Mutations in a designed binder for the DUF4806 domain-containing protein from Calyptratae, one variant at a time

The target is a DUF4806 domain-containing protein from Calyptratae.

Target sequence: MKSGVICLLQKRLLQRVGGKDVTCFIKMAIKTVISDELAVNLTWRGTSEKPSIQQFSIINLIADLSHLNYKTASVFDINRVCQQHFLHAKNRVNRKLKTVNH
Starting binder sequence: DEESDREFIKEALEELQEIIELISQADGNSPFDKEKVEELRDAAEEIGKAYDSGGSVDKLFEQFKKAAQLLFEISAKPLIAEEEQ

This is the structural model for those sequences.
């Protein structure tokens, strides 16, 4: 069985994500499918130690929705927001692990 | 619209259950994290219970978010783990 219905489900889940601008949308959309803890193990372009997120179709879906919902967003802007999201994932996980009063 | 969304959710749940059975039938050498597959099976069961009890479309979509995260994690972990060649 092709997973066409599951792909449509992902699209509908992501369409329910809001955001005041494309940057907020992309960050929330990625978090809907990819936890910060898992994101630490992914990179935008790939390294010898970490696979590229671009090999997964979900990232193309997020980019497509970004263009549909935010007509002035460029491919460059979308890619930069995605890259920064994964680049900073470890910092976000580390902040969750620290106590509030350090 | 509510009825068509509920029909879509039922179809999505059925396909999810088929996927779970396929990945569960893998040999003992399966690349899939068996604990995460069982978490996904549990999530699908919870969606089914909510669907059968007349749960709202909004609640059902929220529950599907958990399943979506588990599916991605299951697909991604084997690729991350293979960097130790």
């Amino acid at each position: 069985m092709k997973s066409g219905v599951i792909c449509l489900l992902q699209k509908r889940l992501l369409q329910r994500v809001g955001g005041k601008d494309v940057t907020c949308f992309i960050k929330m959309a990625i978090k809907t499918v990819i936890s910060d803890e898992l994101a630490v193990n992914l990179t935008w372009r790939g390294t010898s130690e970490k696979p590229s997120i671009q090999q997964f179709s979900i990232i193309n879906l997020i980019a497509d929705l970004s263009h549909l919902n935010y007509k002035t967003a460029s491919v460059f802007d979308i890619n930069r927001v995605c890259q920064q999201h994964f680049l900073h994932a470890k910092n976000r996980v580390n902040r969750k692990l620290k106590t509030v009063n350090h | 619209d509510e009825e068509s969304d509920r029909e879509f959710i039922k179809e999505a749940l059925e396909e999810l259950q088929e996927i779970i059975e396929l990945i569960s039938q893998a040999d003992g050498n399966s690349p899939f994290d068996k604990e995460k597959v069982e978490e996904l099976r549990d999530a699908a069961e919870e969606i089914g219970k909510a669907y059968d009890s007349g749960g709202s479309v909004d609640k059902l979509f929220e529950q599907f978010k958990k399943a979506a995260q588990l599916l991605f994690e299951i697909s991604a972990k084997p690729l991350i783990a293979e960097e130790e060649q």

Every structure here is a computed model, and every effect on binding is an estimate drawn from such models; none of it has been tested in the lab.

There is reason to expect that D58M makes binding to the target weaker. D58 sits on the binder's helix 3, where its negative charge forms a salt bridge with the target's R16. Methionine has no charge to offer that arginine, which probably accounts for the predicted loss. The variant isn't modelled with enough confidence to say where M58 ends up. D58 stays in the parent sequence.

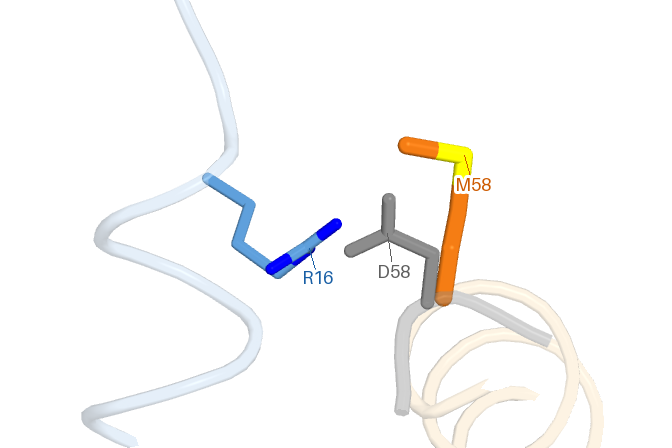
D58M, with the old side chain in gray, the new one in orange and the target's R16 in blue. Throughout, dashed lines are the polar contacts of just the one model drawn; only those that persist from model to model count as bonds in the text.

Scored E15L/K36L. Verdict: a predicted gain. On helix 1, E15 lies against the target's S3, V5 and I6 and hydrogen-bonds to the backbone of V5. L15 gives that up and rests on L8 and L9 instead, a greasy side chain on greasy neighbours, which plausibly helps. K36, on helix 2, has no lasting contact with the target before or after mutation, but the two changes were not separated. Elsewhere, the binder's D5 gains a salt bridge with R16, and its I19 and L71 now reach I6, while F61 lets go of L9. Both mutations carry forward into the parent sequence.

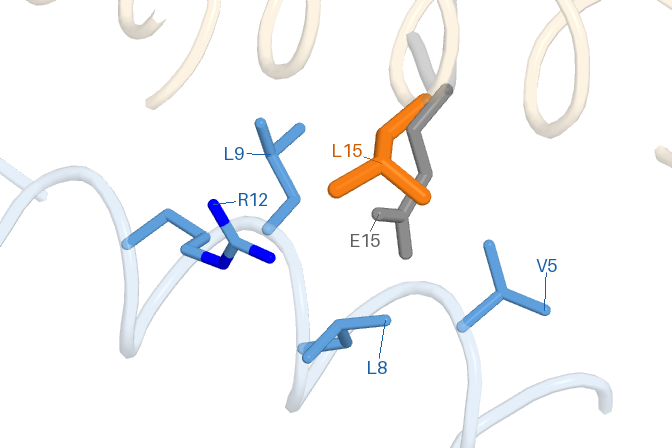
E15L, with the old binder laid onto the new pose and the target's V5, L8, L9 and R12 drawn.

What the L15M/L22I/F64L/F72N variant does to binding, relative to the running best, is reduce it by a wide margin, according to the prediction. In the parent, L15 covers the target's L8 and L9, L22 touches K2, F64 touches L13, and F72 on helix 3 sits among V33, I34, L38, L42 and F56. Putting a polar asparagine into that last, mostly greasy setting is a likely problem. Still, four mutations came together and the model is too uncertain to show their new contacts, so none can be blamed alone. The parent sequence is unchanged.

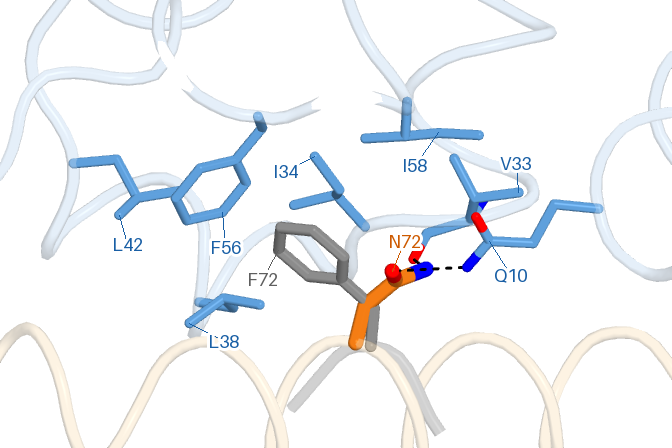
F72N, with the target's Q10, V33, I34, L38, L42, F56 and I58 drawn.

There is reason to expect that A12K/I19V makes binding much weaker. Both positions are on helix 1. A12 only grazes the target's L9, while I19 nestles against V5, I6 and L9. Valine is still greasy but smaller than isoleucine, so it may fill that spot less well; lysine brings a charge close to a leucine. Either could contribute, and without a trustworthy pose the contacts can't decide between them. A12 and I19 both stay.

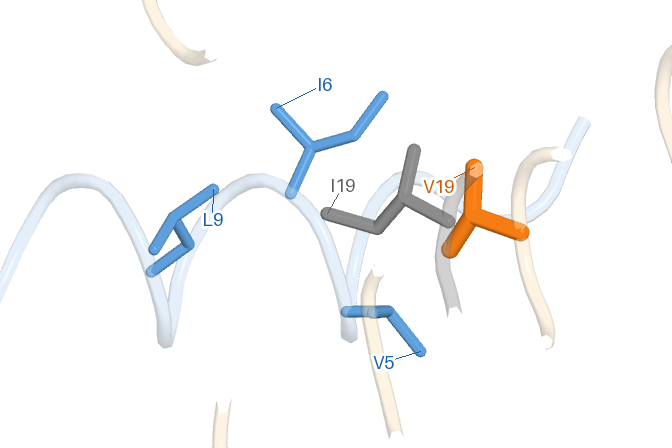
I19V, with the target's V5, I6 and L9 drawn.

Scored F8Y. Verdict: neutral, as far as the prediction can tell. F8, near the start of helix 1, lies against the target's R12, and Y8 does the same. Tyrosine keeps the aromatic ring and adds a hydroxyl, so a similar result is unsurprising. The one other change is that the binder's I80 loses its contact with L42. With no predicted advantage, the mutation is not kept.

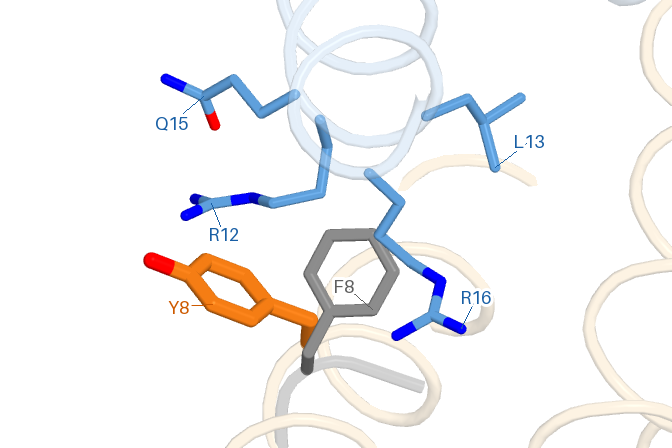
F8Y, with the target's R12, L13, Q15 and R16 drawn.

What the S75Q variant does to binding, relative to the running best, is improve it, in the model's estimate. S75 is on helix 3 and has no lasting contact with the target. The longer glutamine reaches the target's I6, and the binder's E18 also comes to rest on V5. The extra reach is the likely reason, and since this is a single mutation, the predicted gain belongs to it. Q75 joins the parent sequence.

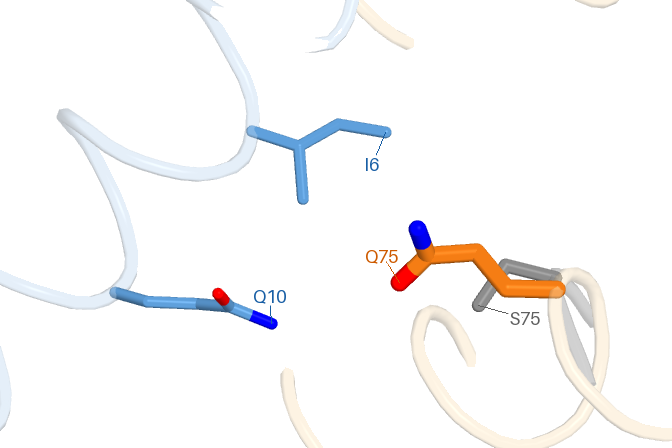
S75Q, with the target's I6 and Q10 drawn.

There is reason to expect that F8E/F64W makes binding weaker. F8 lies along the target's R12 and R16, while E8 in this model just brushes R12, without a salt bridge. On helix 3, F64 touches L13; the larger W64 spreads over L9, R12 and L13. The binder's F72 also gains I58, while E18 loses V5. More contact at position 64 evidently doesn't rescue the variant, and the pair can't be untangled from this result. Both phenylalanines remain.

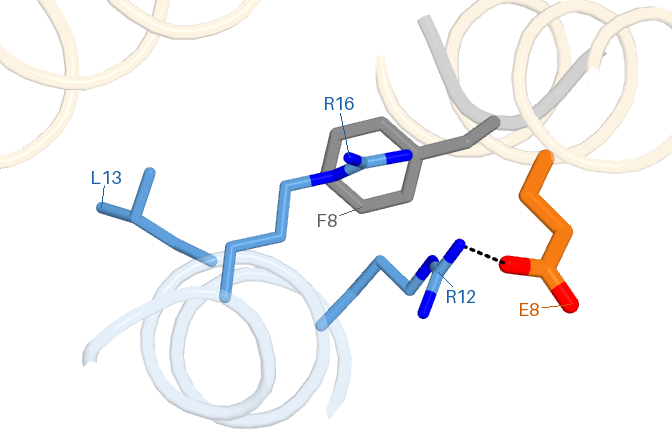
F8E, with the target's R12, L13 and R16 drawn.

Scored L15N/L71F. Verdict: a large predicted loss. L15 covers the target's L8 and L9; N15 abandons both and only skims V5. On helix 3, position 71 touches I6 as either leucine or phenylalanine. The binder's F8, L16 and E18 also lose contacts, with R16, L9 and V5 respectively, while F72 picks up I58. A polar asparagine where leucine met leucines is the more visible fault, though L71F isn't cleared. The parent sequence stands.

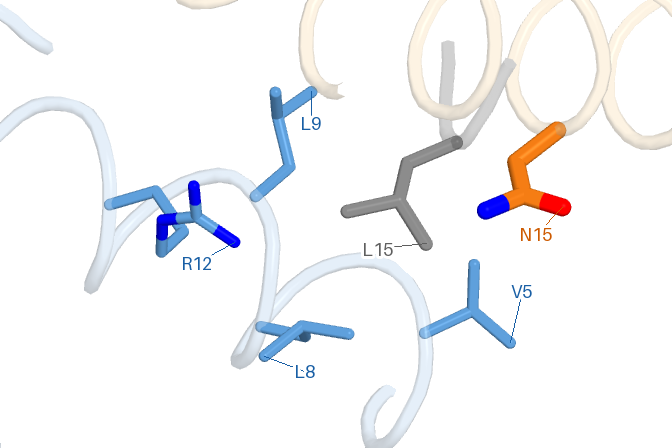
L15N, with the target's V5, L8, L9 and R12 drawn.

What the L16F/Q69D variant does to binding, relative to the running best, is reduce it sharply, by prediction. L16 on helix 1 sits on the target's L9, and F16 finds no lasting contact. Q69 on helix 3 hydrogen-bonds to the backbone of K31 and lies along V33, I34 and S35; D69 turns to S35 and L38, hydrogen-bonding with S35. The whole pose shifts, and the binder's E11 trades its salt bridge with R12 for one with R16, while D5 loses its own with R16. With so much moving at once, the cause can't be pinned to one mutation. Neither is kept.

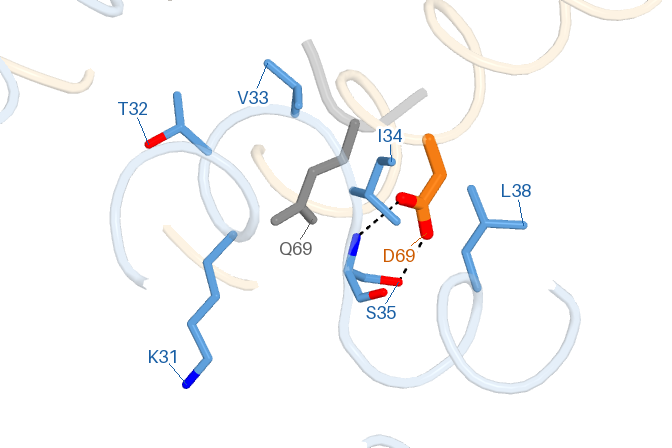
Q69D, with the target's K31, T32, V33, I34, S35 and L38 drawn.

There is reason to expect that F8E/Q75H makes binding neither stronger nor weaker. F8 rests on the target's R12 and R16, but E8 has no lasting contact here. Q75 sits on I6, whereas H75 merely brushes K2 and I6. The binder's F64 gains L9, which might offset some of what is lost, though the contacts don't settle it. F8 and Q75 stay in the parent sequence.

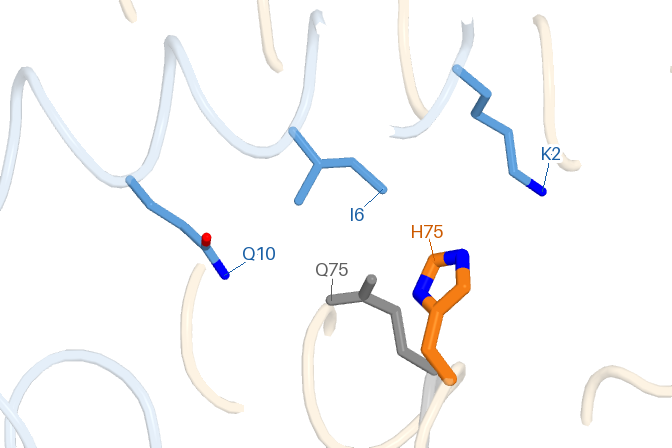
Q75H, with the target's K2, I6 and Q10 drawn.

Scored L15I/F72W. Verdict: a large predicted loss. I15 leaves the target's L8 and L9 for V5. W72 keeps all of F72's neighbours, V33, I34, L38, L42, I53 and F56, and adds I58. Elsewhere I80 gains L38, E83 gains P51, and E18 loses V5. Greasy side chains replace greasy ones at both positions, and the contacts don't explain so large a drop. One guess is that the bulkier tryptophan is a strain in a crowded spot. L15 and F72 are retained.

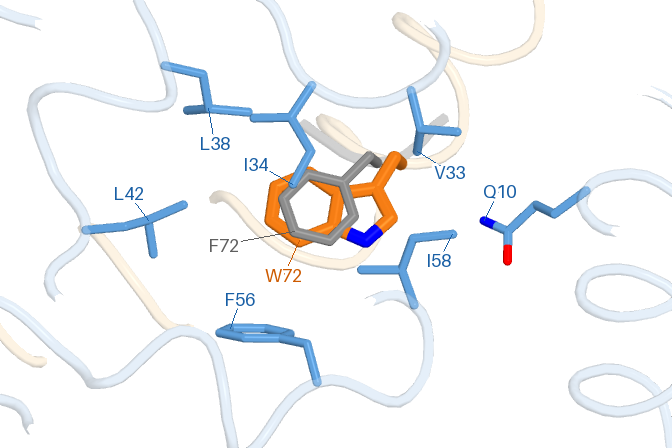
F72W, with the target's Q10, V33, I34, L38, L42, F56 and I58 drawn.

What the I19Q/E73W variant does to binding, relative to the running best, is reduce it a great deal, the model suggests. I19 sits against the target's V5, I6 and L9; Q19 only skims the first two. E73 on helix 3 touches L38, and so does W73. The binder's L15 loses L9, E18 loses V5 and F72 loses V33, against gains of L9 for F64 and I58 for F72. Polar glutamine among greasy residues is a reasonable suspect, but E73W was not tested apart from it. The parent sequence doesn't change.

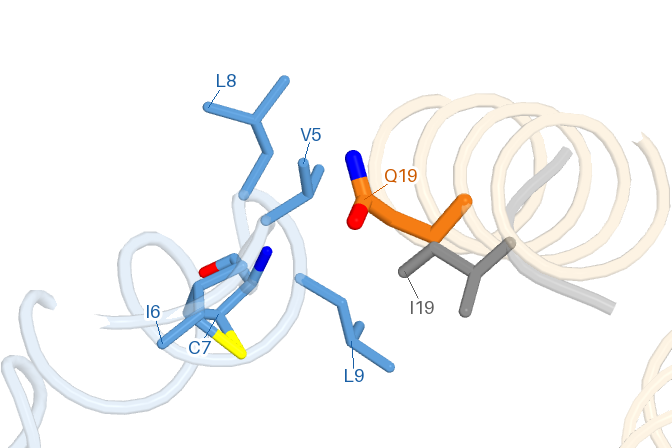
I19Q, with the target's V5, I6, C7, L8 and L9 drawn.

There is reason to expect that L16D/I19E/A68H/E83K makes binding far weaker. On helix 1, D16 just brushes the target's I6 and L9 where L16 sat on L9, and E19 keeps I6 but loses V5 and L9. On helix 3, H68 newly reaches L9 and Q10, and K83 touches E49, K50 and P51 and hydrogen-bonds to the backbone of T47. So position 83 gains contacts while the variant still fares badly. Two acids placed against greasy residues probably hurt, though no mutation is isolated. None is adopted.

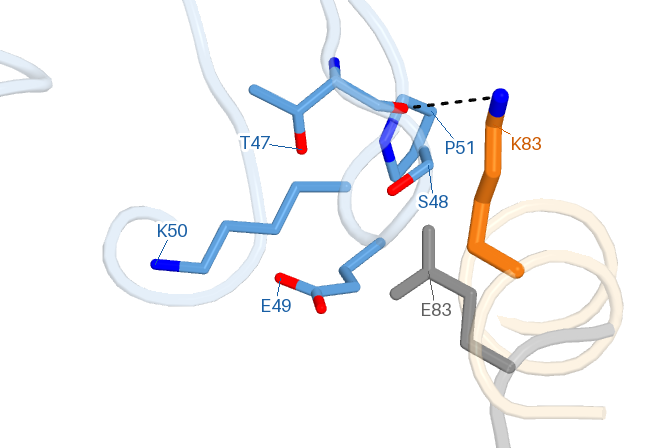
E83K, with the target's T47, S48, E49, K50 and P51 drawn.

Scored F8E/E83M. Verdict: a predicted gain. This time E8 forms a salt bridge with the target's R16, replacing F8's contacts with R12 and R16. Near the end of helix 3, E83 touches only E49, an acid beside an acid; M83 spreads over S48, E49, K50 and P51, and the binder's L79 gains P51. Removing that like-charge pairing and pairing E8 with an arginine both make sense, but the credit can't be divided. Both mutations enter the parent sequence.

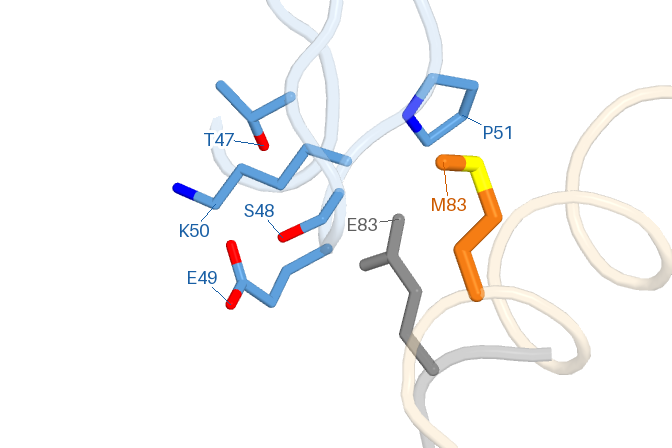
E83M, with the target's T47, S48, E49, K50 and P51 drawn.

What the L15K/F32H/E73N/M83N variant does to binding, relative to the running best, is reduce it heavily, by prediction. K15 keeps the target's L8 but loses L9. F32, in a loop, touches M1, and H32 does not. N73 still meets L38, and N83 holds E49 and P51 but drops S48 and K50. E18 and Q75 also lose V5 and I6. Polar or charged side chains replacing greasy ones are a plausible cause, shared among several positions. All four parent residues stay.

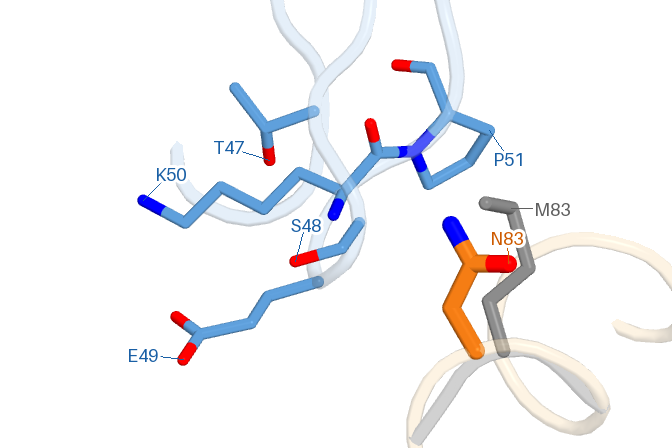
M83N, with the target's T47, S48, E49, K50 and P51 drawn.

There is reason to expect that L15Q/L79W makes binding weaker. Q15 still touches the target's L8 and hydrogen-bonds to the backbone of L9, but no longer covers L9 itself. On helix 3, L79 meets P51, Q55 and F56, while W79 keeps just F56. The salt bridge between E8 and R16 also disappears. Reduced greasy contact at both positions fits the predicted loss, without saying which matters more. L15 and L79 remain.

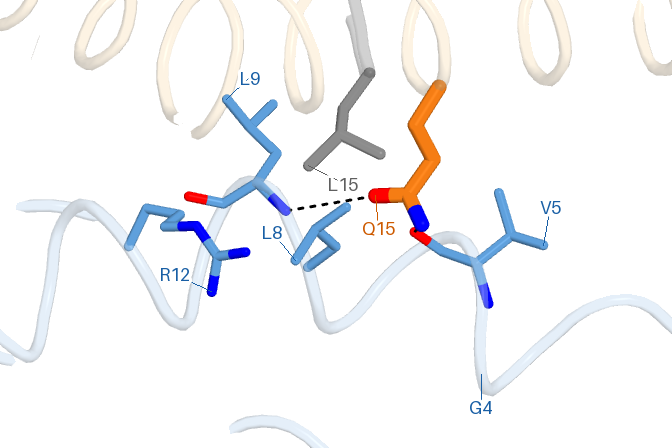
L15Q, with the target's G4, V5, L8, L9 and R12 drawn.

Scored A76V. Verdict: neutral, by the model's estimate. A76 on helix 3 touches the target's F56, and V76 does too. The binder's F72 gains I58 but loses L42, as does I80. Valine is only a little larger and equally nonpolar, in keeping with a small effect. A76 is left as it was.

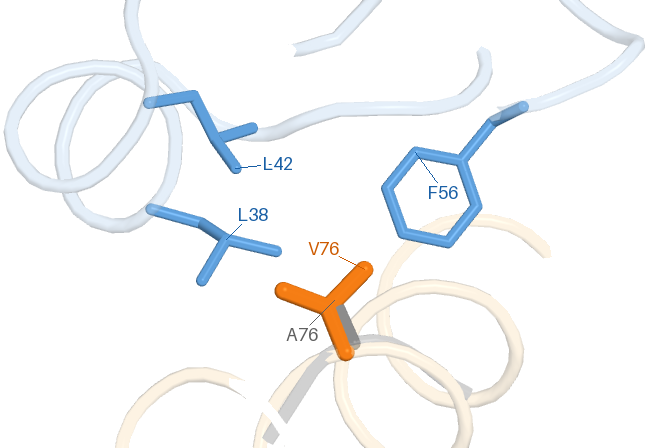
A76V, with the target's L38, L42 and F56 drawn.

What the A12I/D33S/F64L/Q69K variant does to binding, relative to the running best, is improve it, again by prediction. On helix 1, A12 only grazes the target's L9, while I12 settles against L9, R12 and L13. D33, in a loop, makes no lasting contact, and neither does S33. L64 just brushes L13, where F64 sat more firmly. K69 gives up the hydrogen bond to the backbone of K31 and lies along T32, V33 and S35. E8 moves its salt bridge from R16 to R12. The larger greasy side chain at 12 is the clearest addition, but the four mutations were not separated. All four are carried forward.

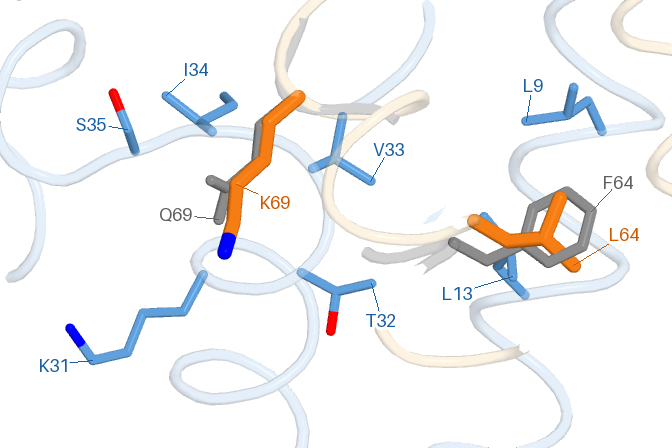
Q69K and F64L, with the target's L9, L13, K31, T32, V33, I34 and S35 drawn.

That last variant is the best design overall, and its predicted improvement over the starting sequence is large.

Final binder sequence: DEESDREEIKEILELLQEIIELISQADGNSPFSKELVEELRDAAEEIGKAYDSGGSVDKLFEQLKKAAKLLFEIQAKPLIAEMEQ

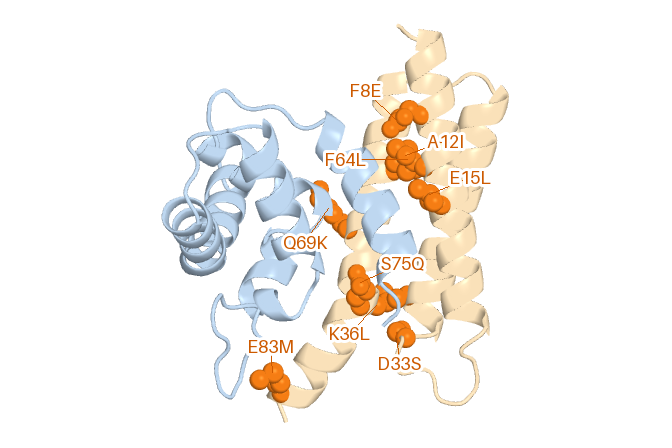
The whole final complex, target in pale blue and binder in pale orange, with side chains that differ from the start as orange spheres.

So what does this target want from a binder? The predictions favor a greasy stripe on helix 1, with L15, L16 and I19 against the target's V5, I6, L8 and L9. Every replacement of L15 came in a losing variant, whether polar, charged or simply another greasy shape, so leucine looks like the safe choice, although each had company. The same caution applies to I19 and L16. Isoleucine at 12 appears to extend the stripe, while lysine there appeared in a loss.

On helix 3, keep F72 in its greasy pocket; asparagine and tryptophan both came in losing combinations. L79, I80 and M83 continue the contact toward P51. At 83, methionine came with a gain, and lysine and asparagine with losses. Glutamine at 75 has the cleanest support, having been tried alone. Position 76 accepts alanine or valine.

Around the target's R12 and R16, acids are useful: D5, E8 and E11 all form salt bridges in the final model. Position 8 is forgiving, since phenylalanine and tyrosine look equivalent and glutamate's fortunes varied with its partners. D58 is worth keeping because its lone replacement by methionine was unfavorable, even though its salt bridge is absent from the final contacts. Position 69 did well with lysine and badly with aspartate, both in company. Position 64 is unclear, as leucine appeared in both a loss and a gain.

Above all, the predictions favor avoiding polar or charged side chains against the target's V5, I6, L8 and L9, and not assuming that a bigger side chain or more contacts means better binding.